The starting design is a 66-residue minibinder that lays two helices against its target, a Bacteroidota protein similar to galactoside O-acetyltransferase. All structures and binding effects described here come from computation, not from experiment.

Target sequence: MVDPFNFLKRVYNKIYTPICKKKMGTCGNNVFITPFDSIMTYESMYVGNNVHIAYHADFVATKSKIIIGDNVVFGPHVSIRGGDHRMNVLGKFITDIGDDNKLPENDQDVVFEGDNWIGMNSTILKGVTIGRGSIVAAGSVVNRSTVPYSIVGGVPAKVLRMRFTPEEIQEHERILYSDI

Starting design: SDDDDLSDEDWMLISLAKTALYMSPTRSREERIKYVEIILAQVEDNDIKNPAALKKIRKIAEEILK

Here is the predicted structure of the unmutated complex.
Amino acid sequence: MVDPFNFLKRVYNKIYTPICKKKMGTCGNNVFITPFDSIMTYESMYVGNNVHIAYHADFVATKSKIIIGDNVVFGPHVSIRGGDHRMNVLGKFITDIGDDNKLPENDQDVVFEGDNWIGMNSTILKGVTIGRGSIVAAGSVVNRSTVPYSIVGGVPAKVLRMRFTPEEIQEHERILYSDI
Amino acid sequence: SDDDDLSDEDWMLISLAKTALYMSPTRSREERIKYVEIILAQVEDNDIKNPAALKKIRKIAEEILK
Repeated sequence: MVDPFNFLKRVYNKIYTPICKKKMGTCGNNVFITPFDSIMTYESMYVGNNVHIAYHADFVATKSKIIIGDNVVFGPHVSIRGGDHRMNVLGKFITDIGDDNKLPENDQDVVFEGDNWIGMNSTILKGVTIGRGSIVAAGSVVNRSTVPYSIVGGVPAKVLRMRFTPEEIQEHERILYSDI
Repeated sequence: SDDDDLSDEDWMLISLAKTALYMSPTRSREERIKYVEIILAQVEDNDIKNPAALKKIRKIAEEILK
């Protein structure tokens, strides 16, 4: 039986995907998004080729950039925050600390260097670079950049293992990125 | 040899450092410094205490920063 609500979501996404991609700072080829159920600051997003952003994405950077390289897969329910709220103004409640109190470190770029898999329900915080070939395990909170080809996970995320041996990384890199 | 006493976690961290070194020639100095900072944070987070492992990791970190 066809679910009419799922059909309408697909139609919405088909219509609005081109509109949303046009708002992006850059957008490459073969990029999948679901505007219906996602919150994205498209104007701050710089997206390469062969990128899959699954449903319920929450990608927000109002005073910084979200830079996504080539060949990146995001599972559903991934959150990205390119900024936070200043918390340390003596004598002010959090609700009274406005954007005029922000320090430079409160907004920092988030970068995915490419060949990445970001597991579902993960959160990527301001100033983080996900190194080329790195993988983020599902349910992780990543508050620190990753070395290329590391697999990170947990809250806060730490290295769990390497995707390949160092020798395999060299061969992988040769096959995929060597100029002819 | 000291290598015979290295745990799987020790070798994982050495592998992490070797990977950062392999990638570092194409990176800016700022990026290479960040690699070293990440490596050192992972040594602490994984509670790496073996002196032979720490020596290997430190030597690689010095190479990254050259």

The binder's first helix covers a largely nonpolar stretch of the target, including Val147, Pro148, Val159 and Met162, and reaches the target helix bearing Pro166, Ile169 and Glu173. Its second helix runs along target residues 144 to 148 and meets Lys158 and Val159. The loop between the binder's helices lies near target Glu113.

## Round 1: M23F

Q: Binder Met23, in the first helix, rests against target Pro148 and Glu173. What does M23F do?

A: The modelled interface improves. Phe23 keeps both contacts and adds target Tyr149 and Ile169, probably because a broad, rigid ring covers this nonpolar patch better than a slender methionine. The mutation enters the working design.

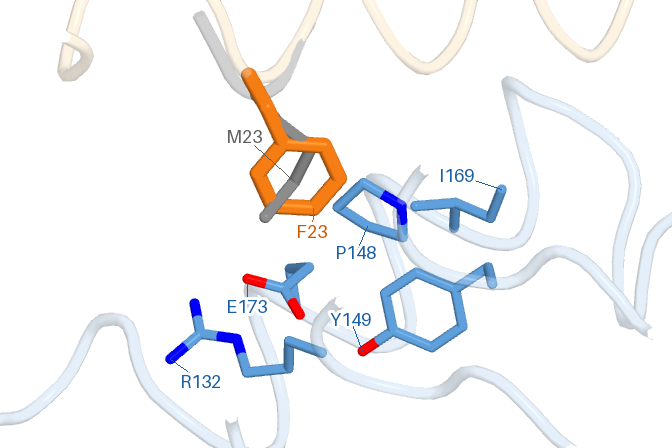
M23F beside target Pro148, Tyr149, Ile169 and Glu173, with the old side chain gray, the new one orange and target residues blue. Dashes in these pictures mark polar contacts in a single prediction; some don't hold up in repeat predictions, and the text doesn't count them.

## Round 2: Y22R + D47N

Q: Binder Tyr22 now leans on target Gln170, while Asp47, in a binder loop, has no lasting target contact. How does Y22R + D47N fare?

A: The modelled interface deteriorates, and the pair is dropped. Arg22 still touches Gln170 and Asn47 remains free of the target, so the contacts do not explain the decline.

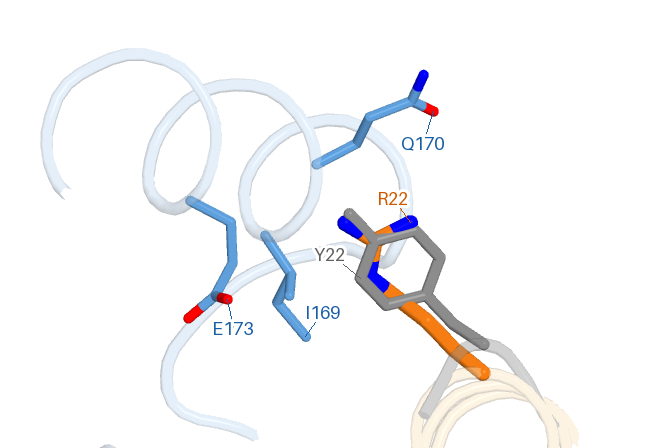
Y22R near target Ile169, Gln170 and Glu173.

## Round 3: T19S + A20F

Q: In the binder's first helix, Thr19 touches target Val147, Met162 and Ile169, and Ala20 touches Val147. What follows from T19S + A20F?

A: The modelled interface deteriorates sharply, and neither mutation stays. The binder can no longer be placed reliably. Serine lacks threonine's methyl group, and phenylalanine may be too bulky beside Val147; either could be responsible.

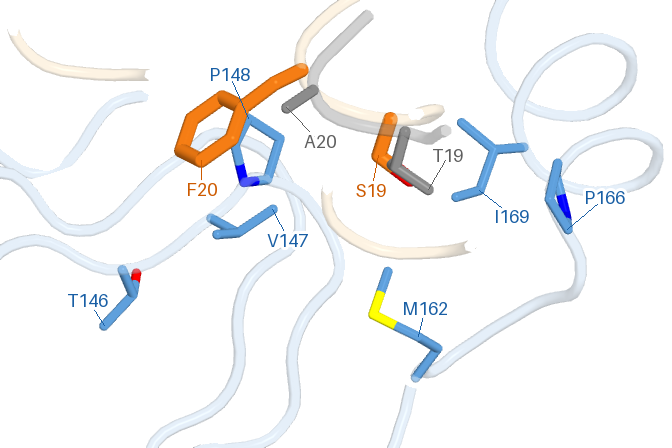
T19S + A20F with target Val147, Pro148, Met162 and Ile169.

## Round 4: M12V + R27K

Q: Binder Met12 lies along target Val159, Leu160 and Arg161, and the binder's loop residue Arg27 forms a salt bridge with target Glu113. What about M12V + R27K?

A: Together they improve the modelled interface and join the working design. Val12 keeps Val159 and Arg161 but loses Leu160, and Lys27 has no steady partner. Lost contacts offer no obvious reason for a gain, and neither mutation can be credited alone.

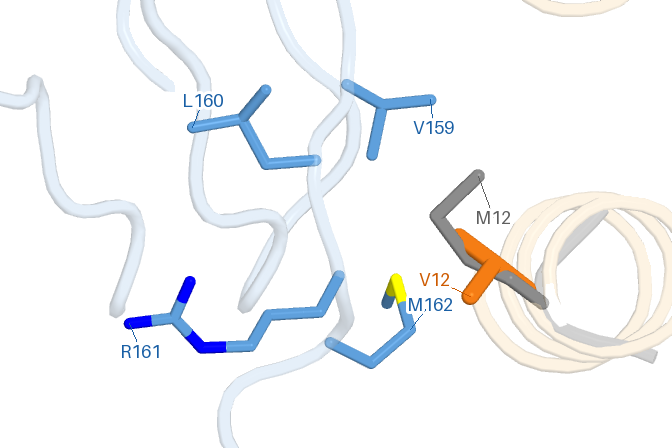
M12V against target Val159, Leu160, Arg161 and Met162.

## Round 5: A20D

Q: The methyl group of binder Ala20 sits against target Val147. What happens with A20D?

A: A large deterioration of the modelled interface rules it out. Asp20 only grazes Val147, and the binder's second helix rearranges its contacts: Tyr35 leaves target Pro148 and Ile38 leaves Val147. The likely problem is a larger, charged group in a tight nonpolar spot, where it would have to shed water without a partner.

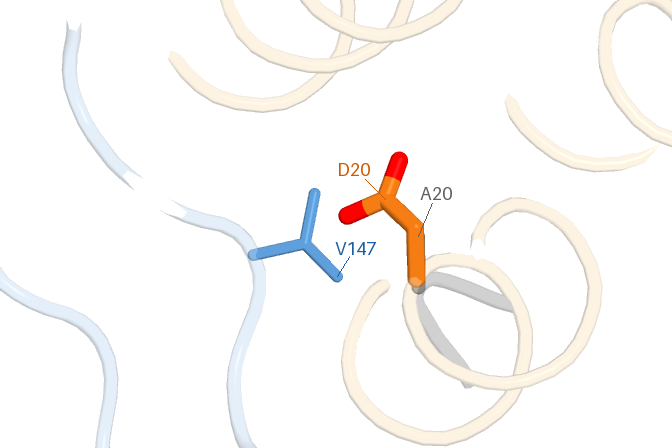
A20D next to target Val147.

## Round 6: S15L + F23W

Q: Binder Ser15 touches target Pro166, and Phe23 spans target Pro148, Tyr149, Ile169 and Glu173. Where does S15L + F23W lead?

A: The modelled interface deteriorates badly, so the working design stands. Trp23 keeps phenylalanine's partners, but Leu15 loses Pro166 and merely brushes target Met162. Binder Lys18 also comes off Pro166. Leucine may disturb this part of the helix, though the bigger ring could share the blame.

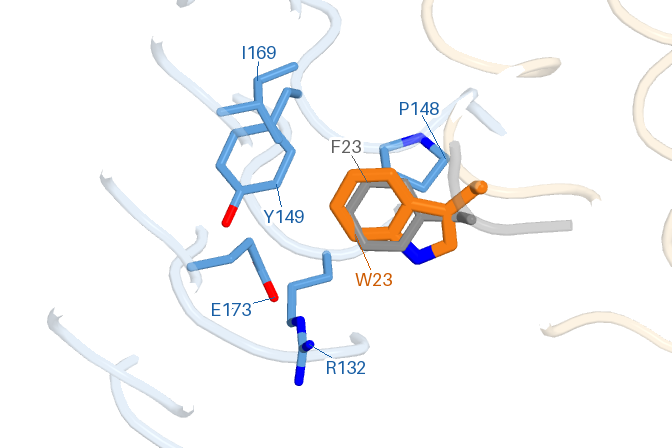
F23W among target Pro148, Tyr149, Ile169 and Glu173.

## Round 7: T19V + Y22R

Q: Binder Thr19 meets target Val147, Met162 and Ile169, while Tyr22 meets Gln170. What is the effect of T19V + Y22R?

A: This pair is discarded after the modelled interface deteriorates steeply. Val19 keeps threonine's contacts and adds target Pro148, but Arg22 hardly reaches the target helix. Binder Ser15 loses Pro166, and Ile38 loses Val147. Arg22 has now appeared in two setbacks, which casts suspicion on it without clearing Val19.

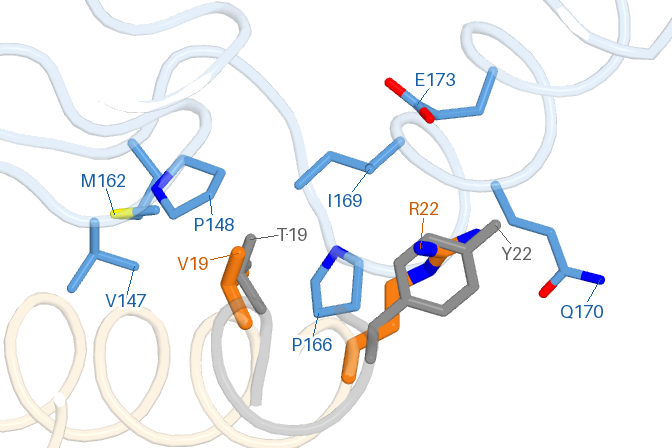
T19V + Y22R with target Val147, Pro148, Ile169, Gln170 and Glu173.

## Round 8: A20L + I38F

Q: Binder Ala20 and Ile38, on different helices, both touch target Val147, and Ile38 also touches Ser145. How does A20L + I38F turn out?

A: The modelled interface deteriorates greatly, and both are left behind. The new side chains still reach Val147, but Phe38 loses Ser145, and binder Val12, Leu16 and Thr19 each lose a nonpolar contact. Extra bulk may prop the helices away from the target, consistent with the other enlargements of Ala20.

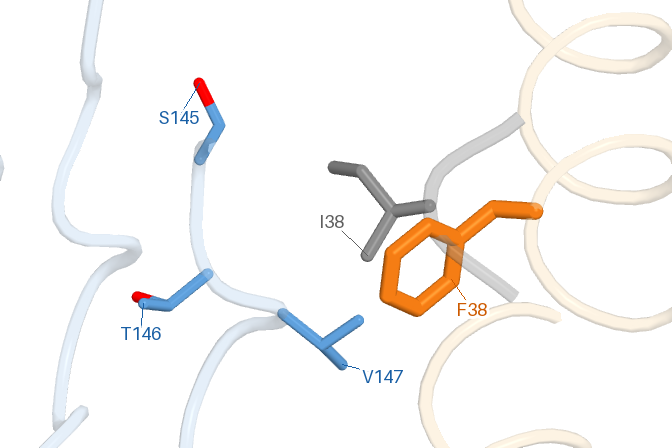
I38F beside target Ser145, Thr146 and Val147.

## Round 9: L13W + A41Q

Q: Binder Leu13 only skims target Val159, and Ala41, in the second helix, rests on target Arg144. What comes of L13W + A41Q?

A: There is a marked deterioration in the modelled interface, and the working design is unchanged. Trp13 settles on Val159 and Gln41 still meets Arg144, but binder Val12 loses Val159 and Gln42 loses target Lys158. The larger residues may be displacing their neighbours.

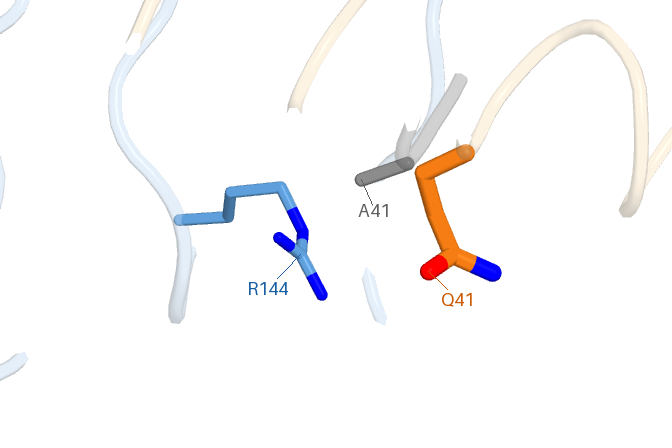
A41Q next to target Arg144.

## Round 10: V12M + F23M

Q: Binder Val12 contacts target Val159 and Arg161, and Phe23 covers Pro148, Tyr149, Ile169 and Glu173. What if V12M + F23M restores both methionines?

A: The modelled interface deteriorates, so valine and phenylalanine remain. Met12 regains target Leu160, while Met23 gives up Tyr149 and Ile169. Losing the ring is a plausible cause, given round 1, although position 12 may contribute.

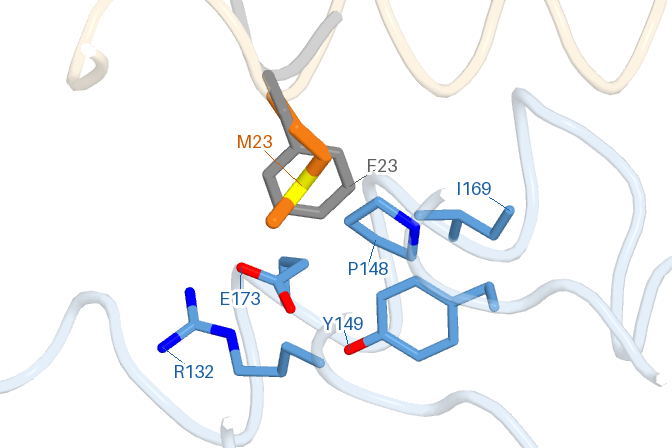
F23M facing target Pro148, Tyr149, Ile169 and Glu173.

## Round 11: S15N + Q42D

Q: Binder Ser15 touches target Pro166. Gln42, in the binder's second helix, lies against target Lys158 and Val159 and hydrogen-bonds to the Val159 backbone. What does S15N + Q42D bring?

A: It brings an improvement in the modelled interface, and both mutations are carried forward. Asn15 stays on Pro166. Asp42 keeps the backbone bond and adds a salt bridge to target Arg144. Binder Asp45 gains a backbone hydrogen bond with Lys158, and Asn46 now touches Lys158 and bonds to the Val159 backbone. A short acid plausibly suits this positively charged patch, though its share cannot be separated from that of Asn15.

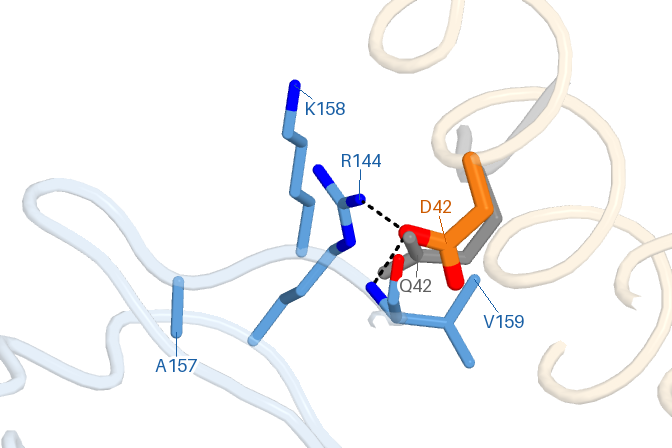
Q42D with target Arg144, Lys158 and Val159.

## Round 12: K27V

Q: Lys27, in the binder's loop, makes only glancing contact with target Glu113. Does K27V matter?

A: The modelled interface is essentially unchanged, and the working design keeps lysine. Val27 has no stable target contact, and binder Glu31 now sits near the like-charged Glu113. A positive charge at position 27 appears to add little.

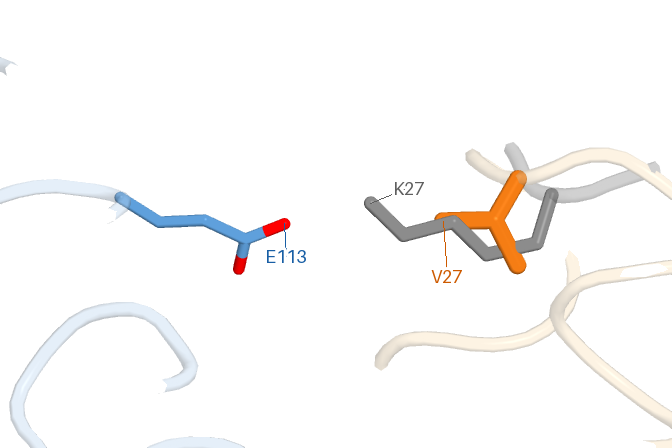
K27V near target Glu113.

## Round 13: N15F + Y35Q

Q: Binder Asn15 rests on target Pro166, and Tyr35, in the second helix, on target Pro148. What results from N15F + Y35Q?

A: The modelled interface deteriorates severely, and the pair is set aside. No dependable binding arrangement emerges. Phenylalanine may crowd position 15, as leucine may have done, while glutamine removes an aromatic ring of the kind that stacks well on proline.

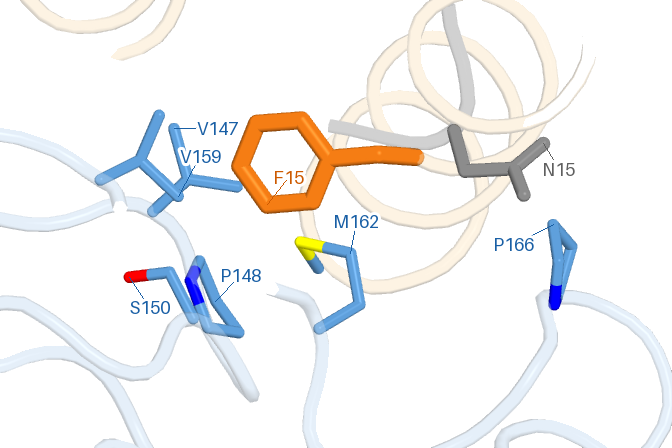
N15F near target Met162 and Pro166, with the variant laid onto the earlier design's pose.

## Round 14: L16K + I38P

Q: Binder Leu16 nestles among target Val147, Val159 and Met162, and Ile38 touches target Ser145 and Val147. How does the design respond to L16K + I38P?

A: With a heavy deterioration of the modelled interface, neither is kept. Lys16 retains leucine's neighbours, Pro38 scarcely meets the target, and binder Asp42 loses its salt bridge to Arg144. Both mutations are suspect: lysine brings charge into nonpolar surroundings, and proline tends to disrupt a helix.

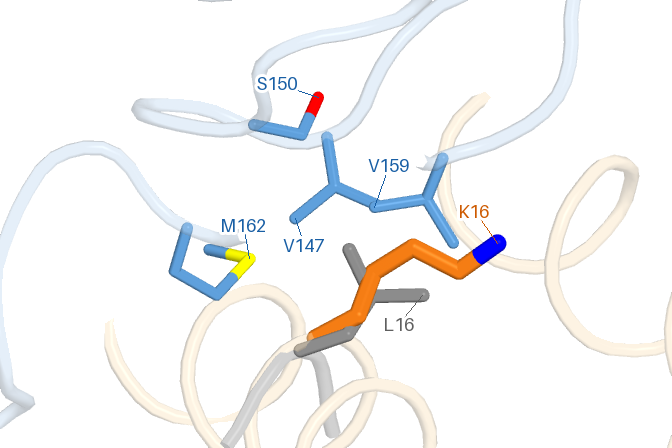
L16K among target Val147, Val159 and Met162.

## Round 15: F23Y + D45E

Q: Binder Phe23 covers target Pro148, Tyr149, Ile169 and Glu173. Binder Asp45 forms a salt bridge with target Arg144, touches Lys158 and shares a backbone hydrogen bond with it. What does F23Y + D45E do?

A: The modelled interface deteriorates, leaving the working design as it is. Tyr23 hydrogen-bonds to Glu173 but loses Ile169, while Glu45 keeps Lys158 but loses the salt bridge. The added hydroxyl may shift the ring, and the longer acid may be poorly placed for Arg144.

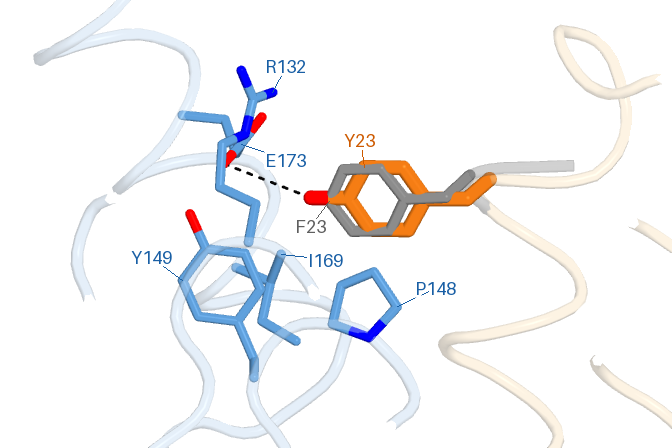
F23Y with target Pro148, Tyr149, Ile169 and Glu173.

## The resulting design

The best design is the one from round 11, carrying M12V + S15N + M23F + R27K + Q42D. Its modelled interface is greatly improved over the start and is predicted with confidence.

Final design: SDDDDLSDEDWVLINLAKTALYFSPTKSREERIKYVEIILADVEDNDIKNPAALKKIRKIAEEILK

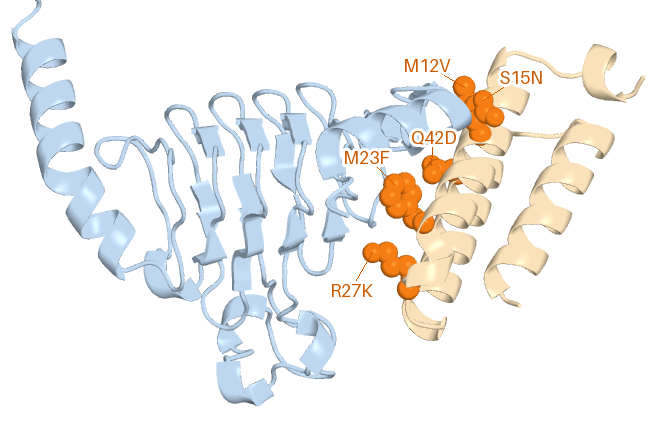
The whole final complex, with the target pale blue, the binder pale orange and the side chains that differ from the start as orange spheres.

## What this target wants

The predictions favor a close nonpolar fit around target Val147, Val159 and Met162, supplied by binder Val12, Leu13, Leu16, Thr19, Ala20 and Ile38. They favor phenylalanine at binder position 23, against target Pro148, Tyr149 and Ile169. The better designs also keep a small polar residue at 15 beside target Pro166, and tyrosines at 22 and 35 against target Gln170 and Pro148.

At the positively charged patch, the favored arrangement has binder Ala41 against target Arg144, short acids at 42 and 45 pairing with that arginine, and Asp42 and Asn46 bonding to the target's Val159 backbone. Binder position 27 seems to accept lysine and valine equally.

The clearest thing to avoid is aspartate at binder position 20. The predictions also disfavor designs with added bulk at 13, 15, 20, 38 or 41, lysine at 16, arginine at 22 or proline at 38. These warnings come from paired mutations, so each individual verdict is tentative.